The target is a bacterial ChsH2 C-terminal OB-fold domain-containing protein: MAAEKREVILKEGLWSDERSTGGEVQLLGSECLDCGEVFSAPREIGLCGYCQSKNLKSIRLSTRGKIYSYTVIMQRPPVYYQGPVPYAIGFVELPEGVRVETLFTDCNFDDLQIGLEVELVLRKLHQDEAGNDVITYMFRPAA

The starting binder is a nanobody, numbered sequentially along its chain: EVQLVESGGGLVQAGGSLRLSCVASGITIEYHLLAWYRQPPGNERDWVATIFGGGTMYADSVKGRFTVSRDNAKNTLYLQMNSLEPEDTATYYCWDLFTQIWGQGTLVTVSS

This is the structural model for those sequences.
Amino acid sequence: MAAEKREVILKEGLWSDERSTGGEVQLLGSECLDCGEVFSAPREIGLCGYCQSKNLKSIRLSTRGKIYSYTVIMQRPPVYYQGPVPYAIGFVELPEGVRVETLFTDCNFDDLQIGLEVELVLRKLHQDEAGNDVITYMFRPAA
Amino acid sequence: EVQLVESGGGLVQAGGSLRLSCVASGITIEYHLLAWYRQPPGNERDWVATIFGGGTMYADSVKGRFTVSRDNAKNTLYLQMNSLEPEDTATYYCWDLFTQIWGQGTLVTVSS
């Protein structure tokens, strides 16, 4: 039997994927247990950016946020991106107060605007040399 | 294997200048979406600047003082930092959006 192409994740530790148990895909972040501030990305930072406490816990972030800033890129993308051209990048602000740099997808880029509600999705970024689809997080306009 | 390696950090007096370098291997940085982030002592990483094909973006705190650029022949990202302030003291990291890879960082200390 021929080997099937697989989906592989771009990088460990960026999101949790609970869809197999009825949950959802969520970006990972950190919460300071002493002051309550929330930060993007779990952990290797080691200290709270507000109060300098080492008491951080890993958390799952909200799946919806609002566009904080964006730009549309007209130039040819690198081989590590196999989506349409033009494409859009920017920052999404989540309710926890963190900002995430991301690609935008599943949209007419003329419809993007600061403050637009967007939601987290997983999408193919490119295909690797072994033929696997490399998956990463992106954001799309919320339904 | 993709690697990003920063250099050029050091001690500088307020009002001074430094140029940071980030040498990439395992990717060709042309048309990549590359960013500088910085982590002040005891704080979280903050975005500084992003370079993409045909353009740049800057955090408000560095606009007019910092310039991001790249040299495709040397596969190197640069951050020119002018008019440095003590608040610019941080470990500076380069990062690539498409690979999500971070460099190891280079420390910049701005004395008053």

The site spans target strands bearing I89, F91, E101 and L103, flanked by loops around L10–L14 and P78–Y81. The binder's CDR1 meets target P78 and Y80, CDR2 meets target T71, I73 and E101, and CDR3 reaches from target Y80 to L14. All structures and binding changes here come from computation, not experiment. Each mutant is built on, and compared with, the baseline, the best design so far.

## Mutant 1: position 97

Bearing L97F, the binder is predicted to bind much less strongly. In CDR3, L97 lies against target E101, T102 and L103. Phenylalanine is larger and flatter, but no reliable pose emerges to explain the drop.

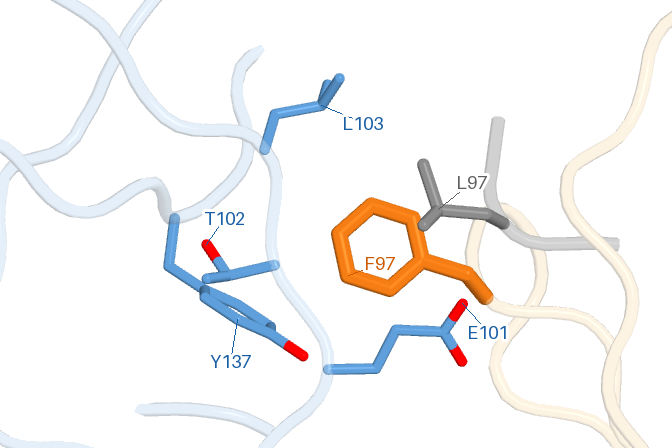
L97F near target E101, T102, L103 and Y137, with the old side chain gray, the new one orange and target residues blue. Here and below, any dashes link polar atoms that lie close in one sampled model; the text follows the consensus of the predictions, so the two can differ.

## Mutant 2: positions 31 and 50

With Y31H+T50N, the complex is expected to form more readily. In CDR1, Y31 touched target P78, whereas H31 meets V79 and forms a backbone-to-backbone hydrogen bond with target Y80. In CDR2, N50 preserves threonine's hydrogen bond to target E101, and binder M57 gains target I89. Either change could be responsible, and both enter the baseline.

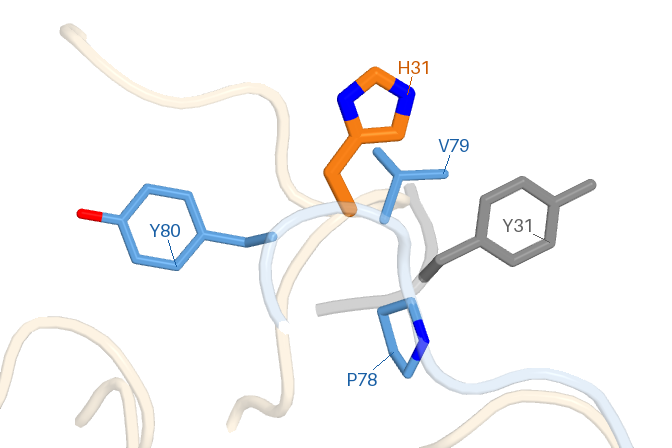
Y31H near target P78, V79 and Y80, with the old binder laid onto the new pose.

## Mutant 3: CDR1 and CDR2

Computationally, H32R+N50T+G54D+M57E compares very unfavorably with the baseline, and its placement is uncertain. Binder H32 contacted target Y80, N50 bonded to E101, G54's backbone bonded to Q75, and M57 covered T71 and I89. A charge may suit methionine's largely nonpolar patch poorly, though no change is isolated.

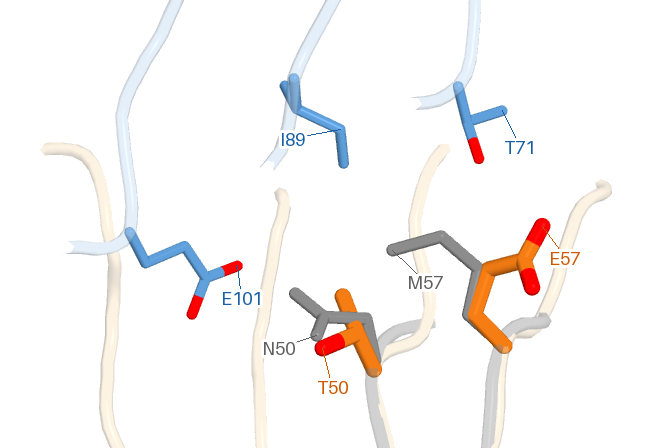
M57E and N50T near target T71, I89 and E101, laid onto the earlier pose.

## Mutant 4: positions 98 and 99

The F98S+T99S binder is predicted to hold the target far more weakly, with no dependable pose. In CDR3, F98 nestled among target P78, Y80, Y81 and L125, while T99 touched Y80. Serine probably cannot replace a ring in such hydrophobic surroundings.

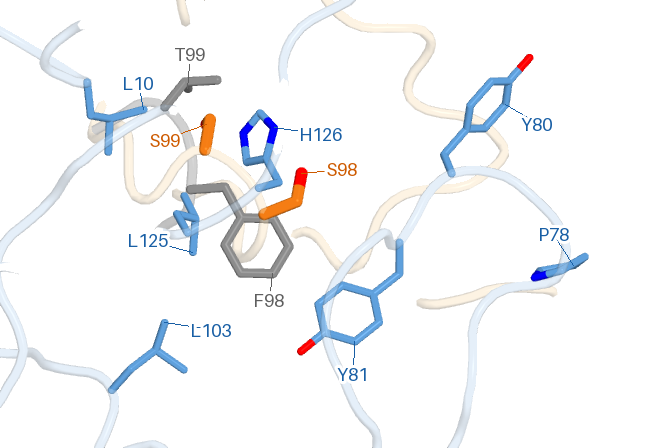
F98S and T99S near target P78, Y80, Y81 and L125.

## Mutant 5: positions 54 and 98

If the binder undergoes G54A+F98M, the complex is expected to form much less readily, and no convincing pose appears. Methionine stays hydrophobic but lacks the flat face F98 offered target Y80 and Y81. Alanine might also disturb the CDR2 backbone that bonded to target Q75.

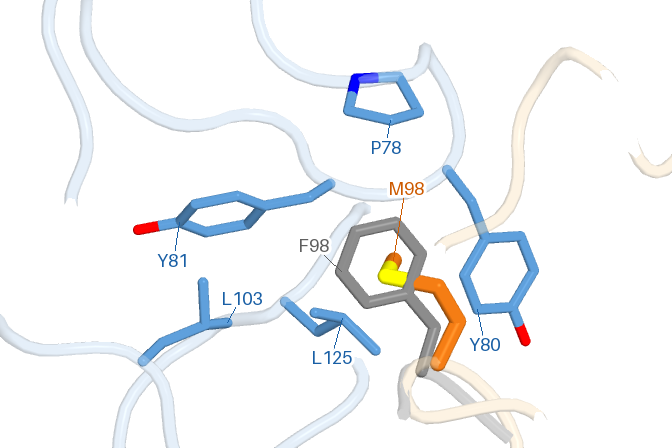
F98M near target P78, Y80, Y81 and L125, laid onto the earlier pose.

## Mutant 6: position 100

In the computation, Q100Y binds more favorably than the baseline. In CDR3, Q100 touched target L10, L14 and Y137, hydrogen bonding to Y137 and, through backbone, to K11. Tyrosine keeps the Y137 bond and rests against target K11, L14 and A41, so a broad ring with a polar tip seems to suit this spot.

Elsewhere, binder F52 gains target P78 and Y81, and binder R45 forms a salt bridge with target E44, while H31 loses its backbone bond. Y100 joins the baseline.

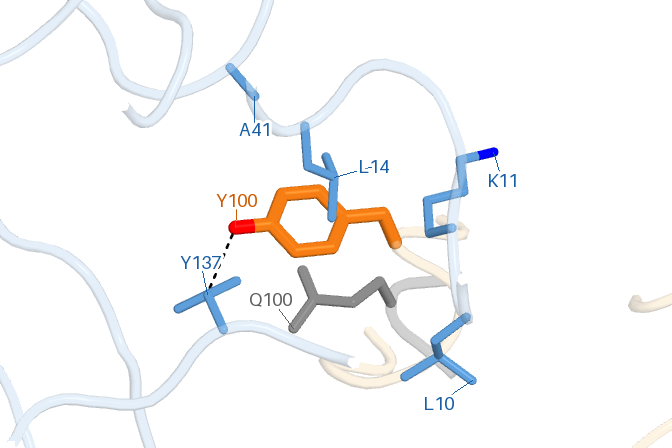
Q100Y near target L10, K11, L14, A41 and Y137.

## Mutant 7: positions 28, 29, 50 and 100

Bearing T28D+I29V+N50T+Y100Q, the binder has much weaker predicted binding. CDR1 positions 28 and 29 make no lasting contact before or after, and T50 still bonds to target E101. Q100 recovers its earlier contacts but gives up target A41. The pose shifts, breaking the salt bridge between binder E44 and target R43. Losing the tyrosine plausibly contributes.

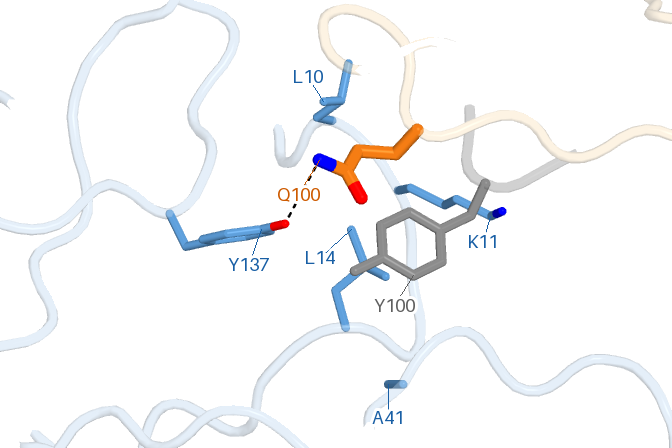
Y100Q near target L10, K11, L14, A41 and Y137.

## Mutant 8: CDR1 and CDR3

With H31F+H32Y+L97E+F98I, the complex is predicted to form far less readily, and the pose is unresolved. Both binder histidines touched target Y80. L97 lay against target E101, which could repel a glutamate, and isoleucine removes the ring that met target L10, Y80, L103 and L125.

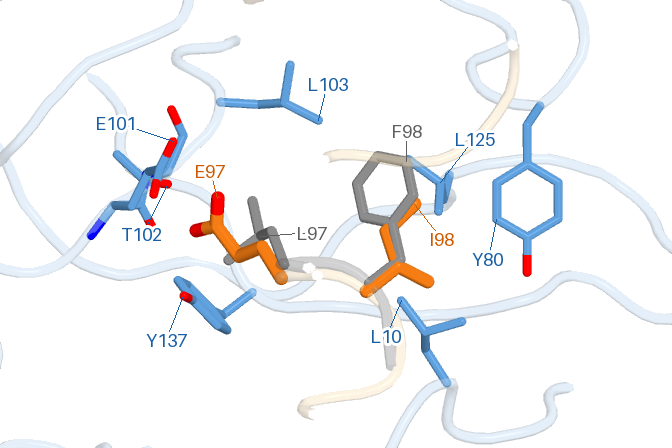
F98I and L97E near target Y80, E101, L103 and L125, laid onto the earlier pose.

## Mutant 9: positions 31 and 100

Computationally, H31F+Y100Q falls far below the baseline, without a trustworthy pose. The mutant drops the tyrosine that helped at target K11, L14 and A41, and replaces the polar ring beside target V79 and Y80 with a nonpolar one. Their separate costs are unknown.

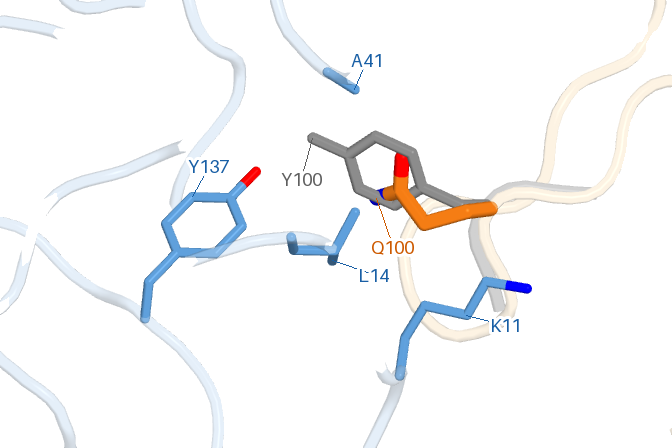
Y100Q near target K11, L14, A41 and Y137, laid onto the earlier pose.

## Mutant 10: positions 29, 31, 50 and 100

The binder carrying I29F+H31Y+N50T+Y100Q is predicted to bind much less strongly. This is the starting sequence plus F29, which makes no stable contact. Y31 trades target V79 and Y80 for P78, T50 keeps the bond to target E101, and Q100 loses target A41. The pose moves and binder R45 loses its salt bridge, consistent with undoing the earlier gains.

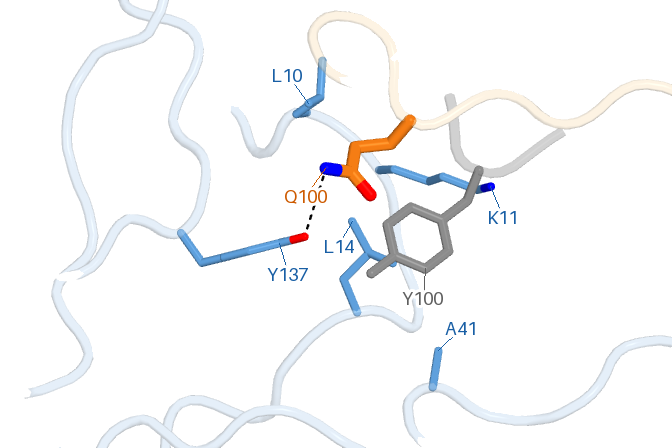
Y100Q near target L10, K11, L14, A41 and Y137.

## Mutant 11: position 95

If the binder undergoes W95N, the complex is expected to form far less readily. At the base of CDR3, W95 leaned on target E101, whereas asparagine makes no persistent contact. The large ring may also support the binder's own loop.

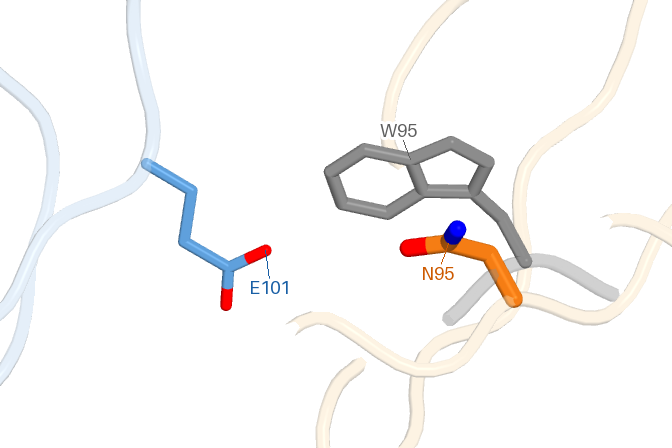
W95N near target E101.

## Mutant 12: positions 53 and 97

By computation, G53M+L97R binds very unfavorably against the baseline, in a different pose. In CDR2, G53 only grazed target P78 and Y87, but M53 sits at E101, T102, L103 and Y137. R97 leaves target E101 for I73 and a hydrogen bond to Y80, rather than pairing with the acid. The longer side chains may not fit the original arrangement.

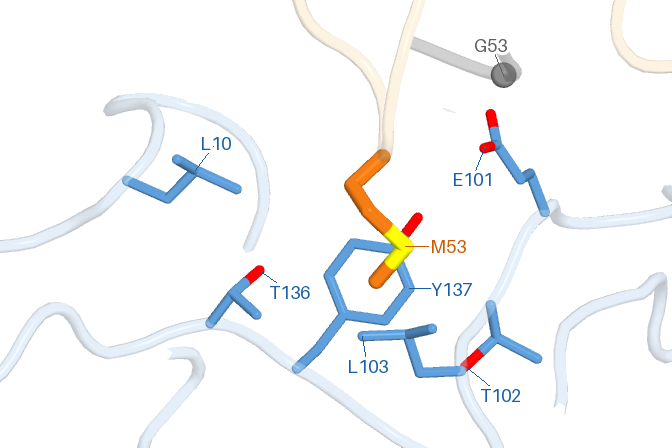
G53M near target E101, T102, L103 and Y137, with the old binder laid onto the new pose.

## Mutant 13: all three CDRs

Bearing E30D+L33I+G54S+F98R, the binder is modelled as binding far more weakly, with no settled pose. Binder E30 and G54 were peripheral, while L33 contacted target I89 and E101. Arginine brings a charge to F98's site among target L10, L103 and L125, a likely but unisolated cause.

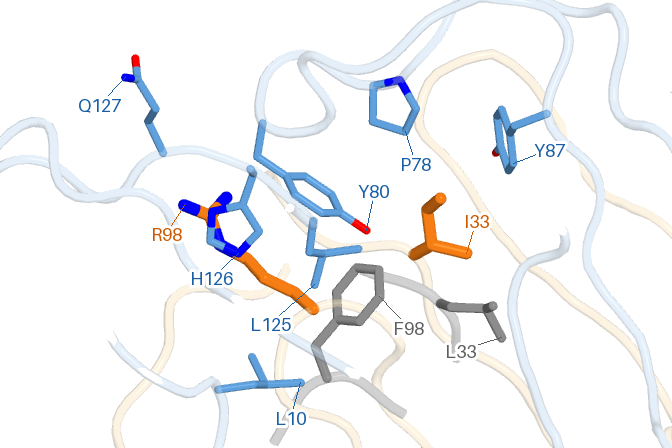
F98R and L33I near target L10, P78, Y80, Y87 and L125.

## Mutant 14: position 54

With G54E, the complex is predicted to form about as readily. Glycine skimmed target I73, Q75 and Y87. Glutamate rests on Q75, while binder R45 loses its salt bridge. This edge of CDR2 apparently tolerates a long, charged side chain without benefit, and the baseline keeps G54.

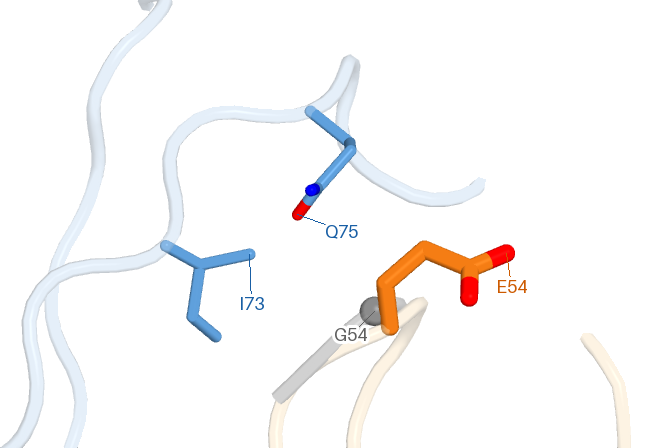
G54E near target I73 and Q75.

## Mutant 15: CDR2 and CDR3

Computationally, F52D+T56D+F98I+Y100G compares very poorly with the baseline and yields no credible pose. Binder T56 only brushed target T71, but F52 filled a hydrophobic patch of target P78, Y81, Y87, I89 and L103. Putting an acid there while removing the rings at 98 and 100 probably sacrifices much of the packing.

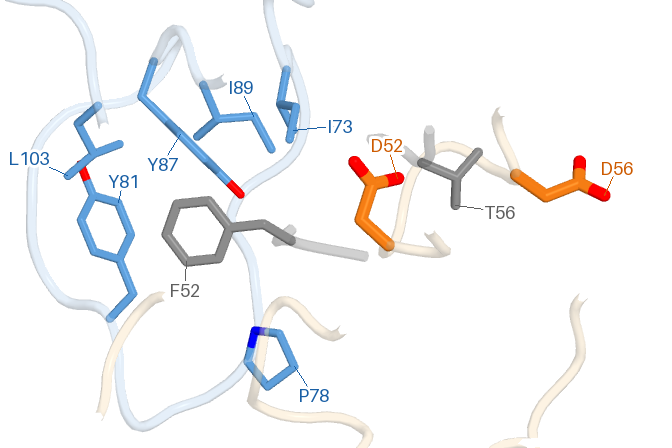
F52D and T56D near target P78, Y81, Y87, I89 and L103.

## Mutant 16: positions 29, 56, 97 and 99

Bearing I29V+T56I+L97F+T99S, the binder is predicted to bind more strongly. V29 and I56 make no lasting contact, and S99, like threonine, grazes target K11. F97 extends leucine's contact with target E101 to T102 and Y137, while binder W95 loses E101. All four changes enter the baseline.

L97F alone fared badly on the starting binder, so its effect may depend on other changes, perhaps the nearby Y100. It cannot take sole credit here.

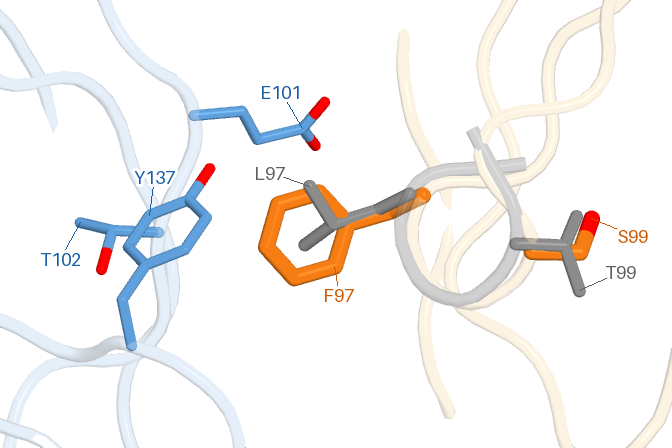
L97F and T99S near target E101, T102 and Y137.

## Mutant 17: positions 53 and 98

If the binder undergoes G53S+F98W, the complex is expected to form much less readily, and its geometry is uncertain. Tryptophan is aromatic but may be too bulky for F98's place between target L10, Y80 and L125. Serine could instead crowd target P78 and Y87, which G53 skirted.

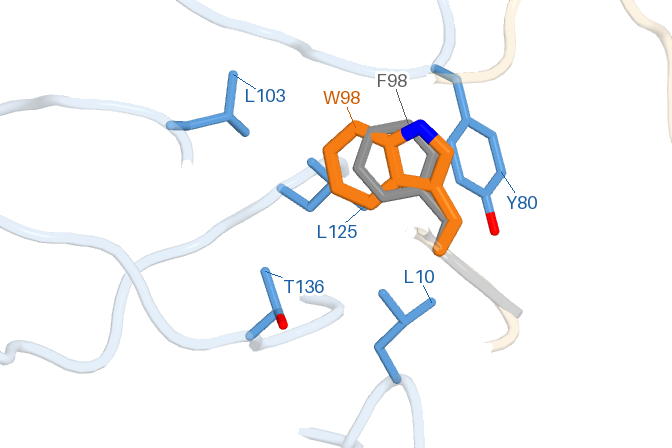
F98W near target L10, Y80 and L125, laid onto the earlier pose.

## Mutant 18: CDR1 and CDR3

In the computation, E30S+F97L+F98L+Y100I binds far less favorably than the baseline, and the pose shifts. Position 30 still grazes target P78. L97 exchanges target T102 and Y137 for I89, L98 keeps only Y80, and I100 trades K11 and A41 for L10 and Y137. Hydrophobicity alone seems insufficient to replace these rings.

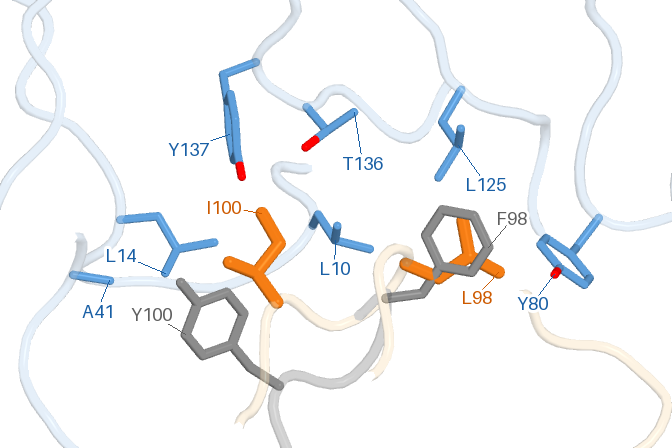
Y100I and F98L near target L10, L14, A41, Y80 and L125.

## What the target wants

The best design is mutant 16, carrying I29V+Y31H+T50N+T56I+L97F+T99S+Q100Y, with a confidently modelled interface and much better predicted binding than the start: EVQLVESGGGLVQAGGSLRLSCVASGITVEHHLLAWYRQPPGNERDWVANIFGGGIMYADSVKGRFTVSRDNAKNTLYLQMNSLEPEDTATYYCWDFFSYIWGQGTLVTVSS

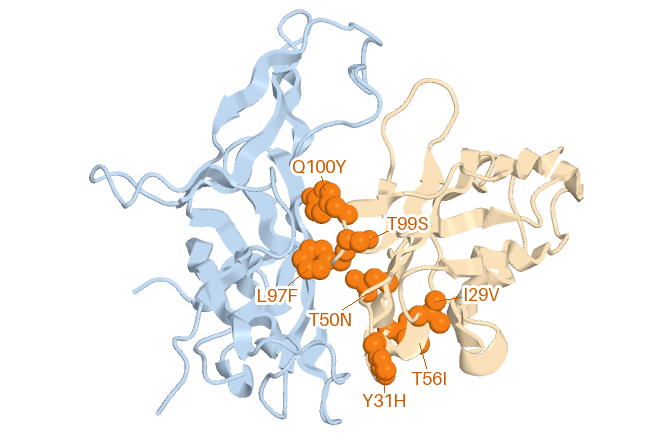
The final complex, with the target pale blue, the binder pale orange and side chains that differ from the start as orange spheres.

The predictions favor an aromatic CDR3: F97, in this background, against target E101, T102 and Y137, F98 among target L10, Y80 and L125, and Y100 on target K11, L14 and A41. Tyrosine at 100 is the only gain traced to a single change. Every mutant replacing F98 fares much worse, though each carries other changes too.

Around target I89, the modelled interface uses hydrophobic L33, F52 and M57, with N50 hydrogen bonding to target E101. Binder H31 and H32 meet target V79 and Y80. The framework contributes too: W47 lies on target F91, binder E44 pairs with target R43, and binder R45 with target E44.

The predictions argue against shrinking W95, stripping the CDR3 rings, or placing charges at 52, 57, 97 or 98. Both mutants enlarging G53 also fare poorly, whereas position 54 tolerates glutamate. Most of these warnings rest on combined changes, and L97F shows why a substitution is worth retesting once the baseline has changed.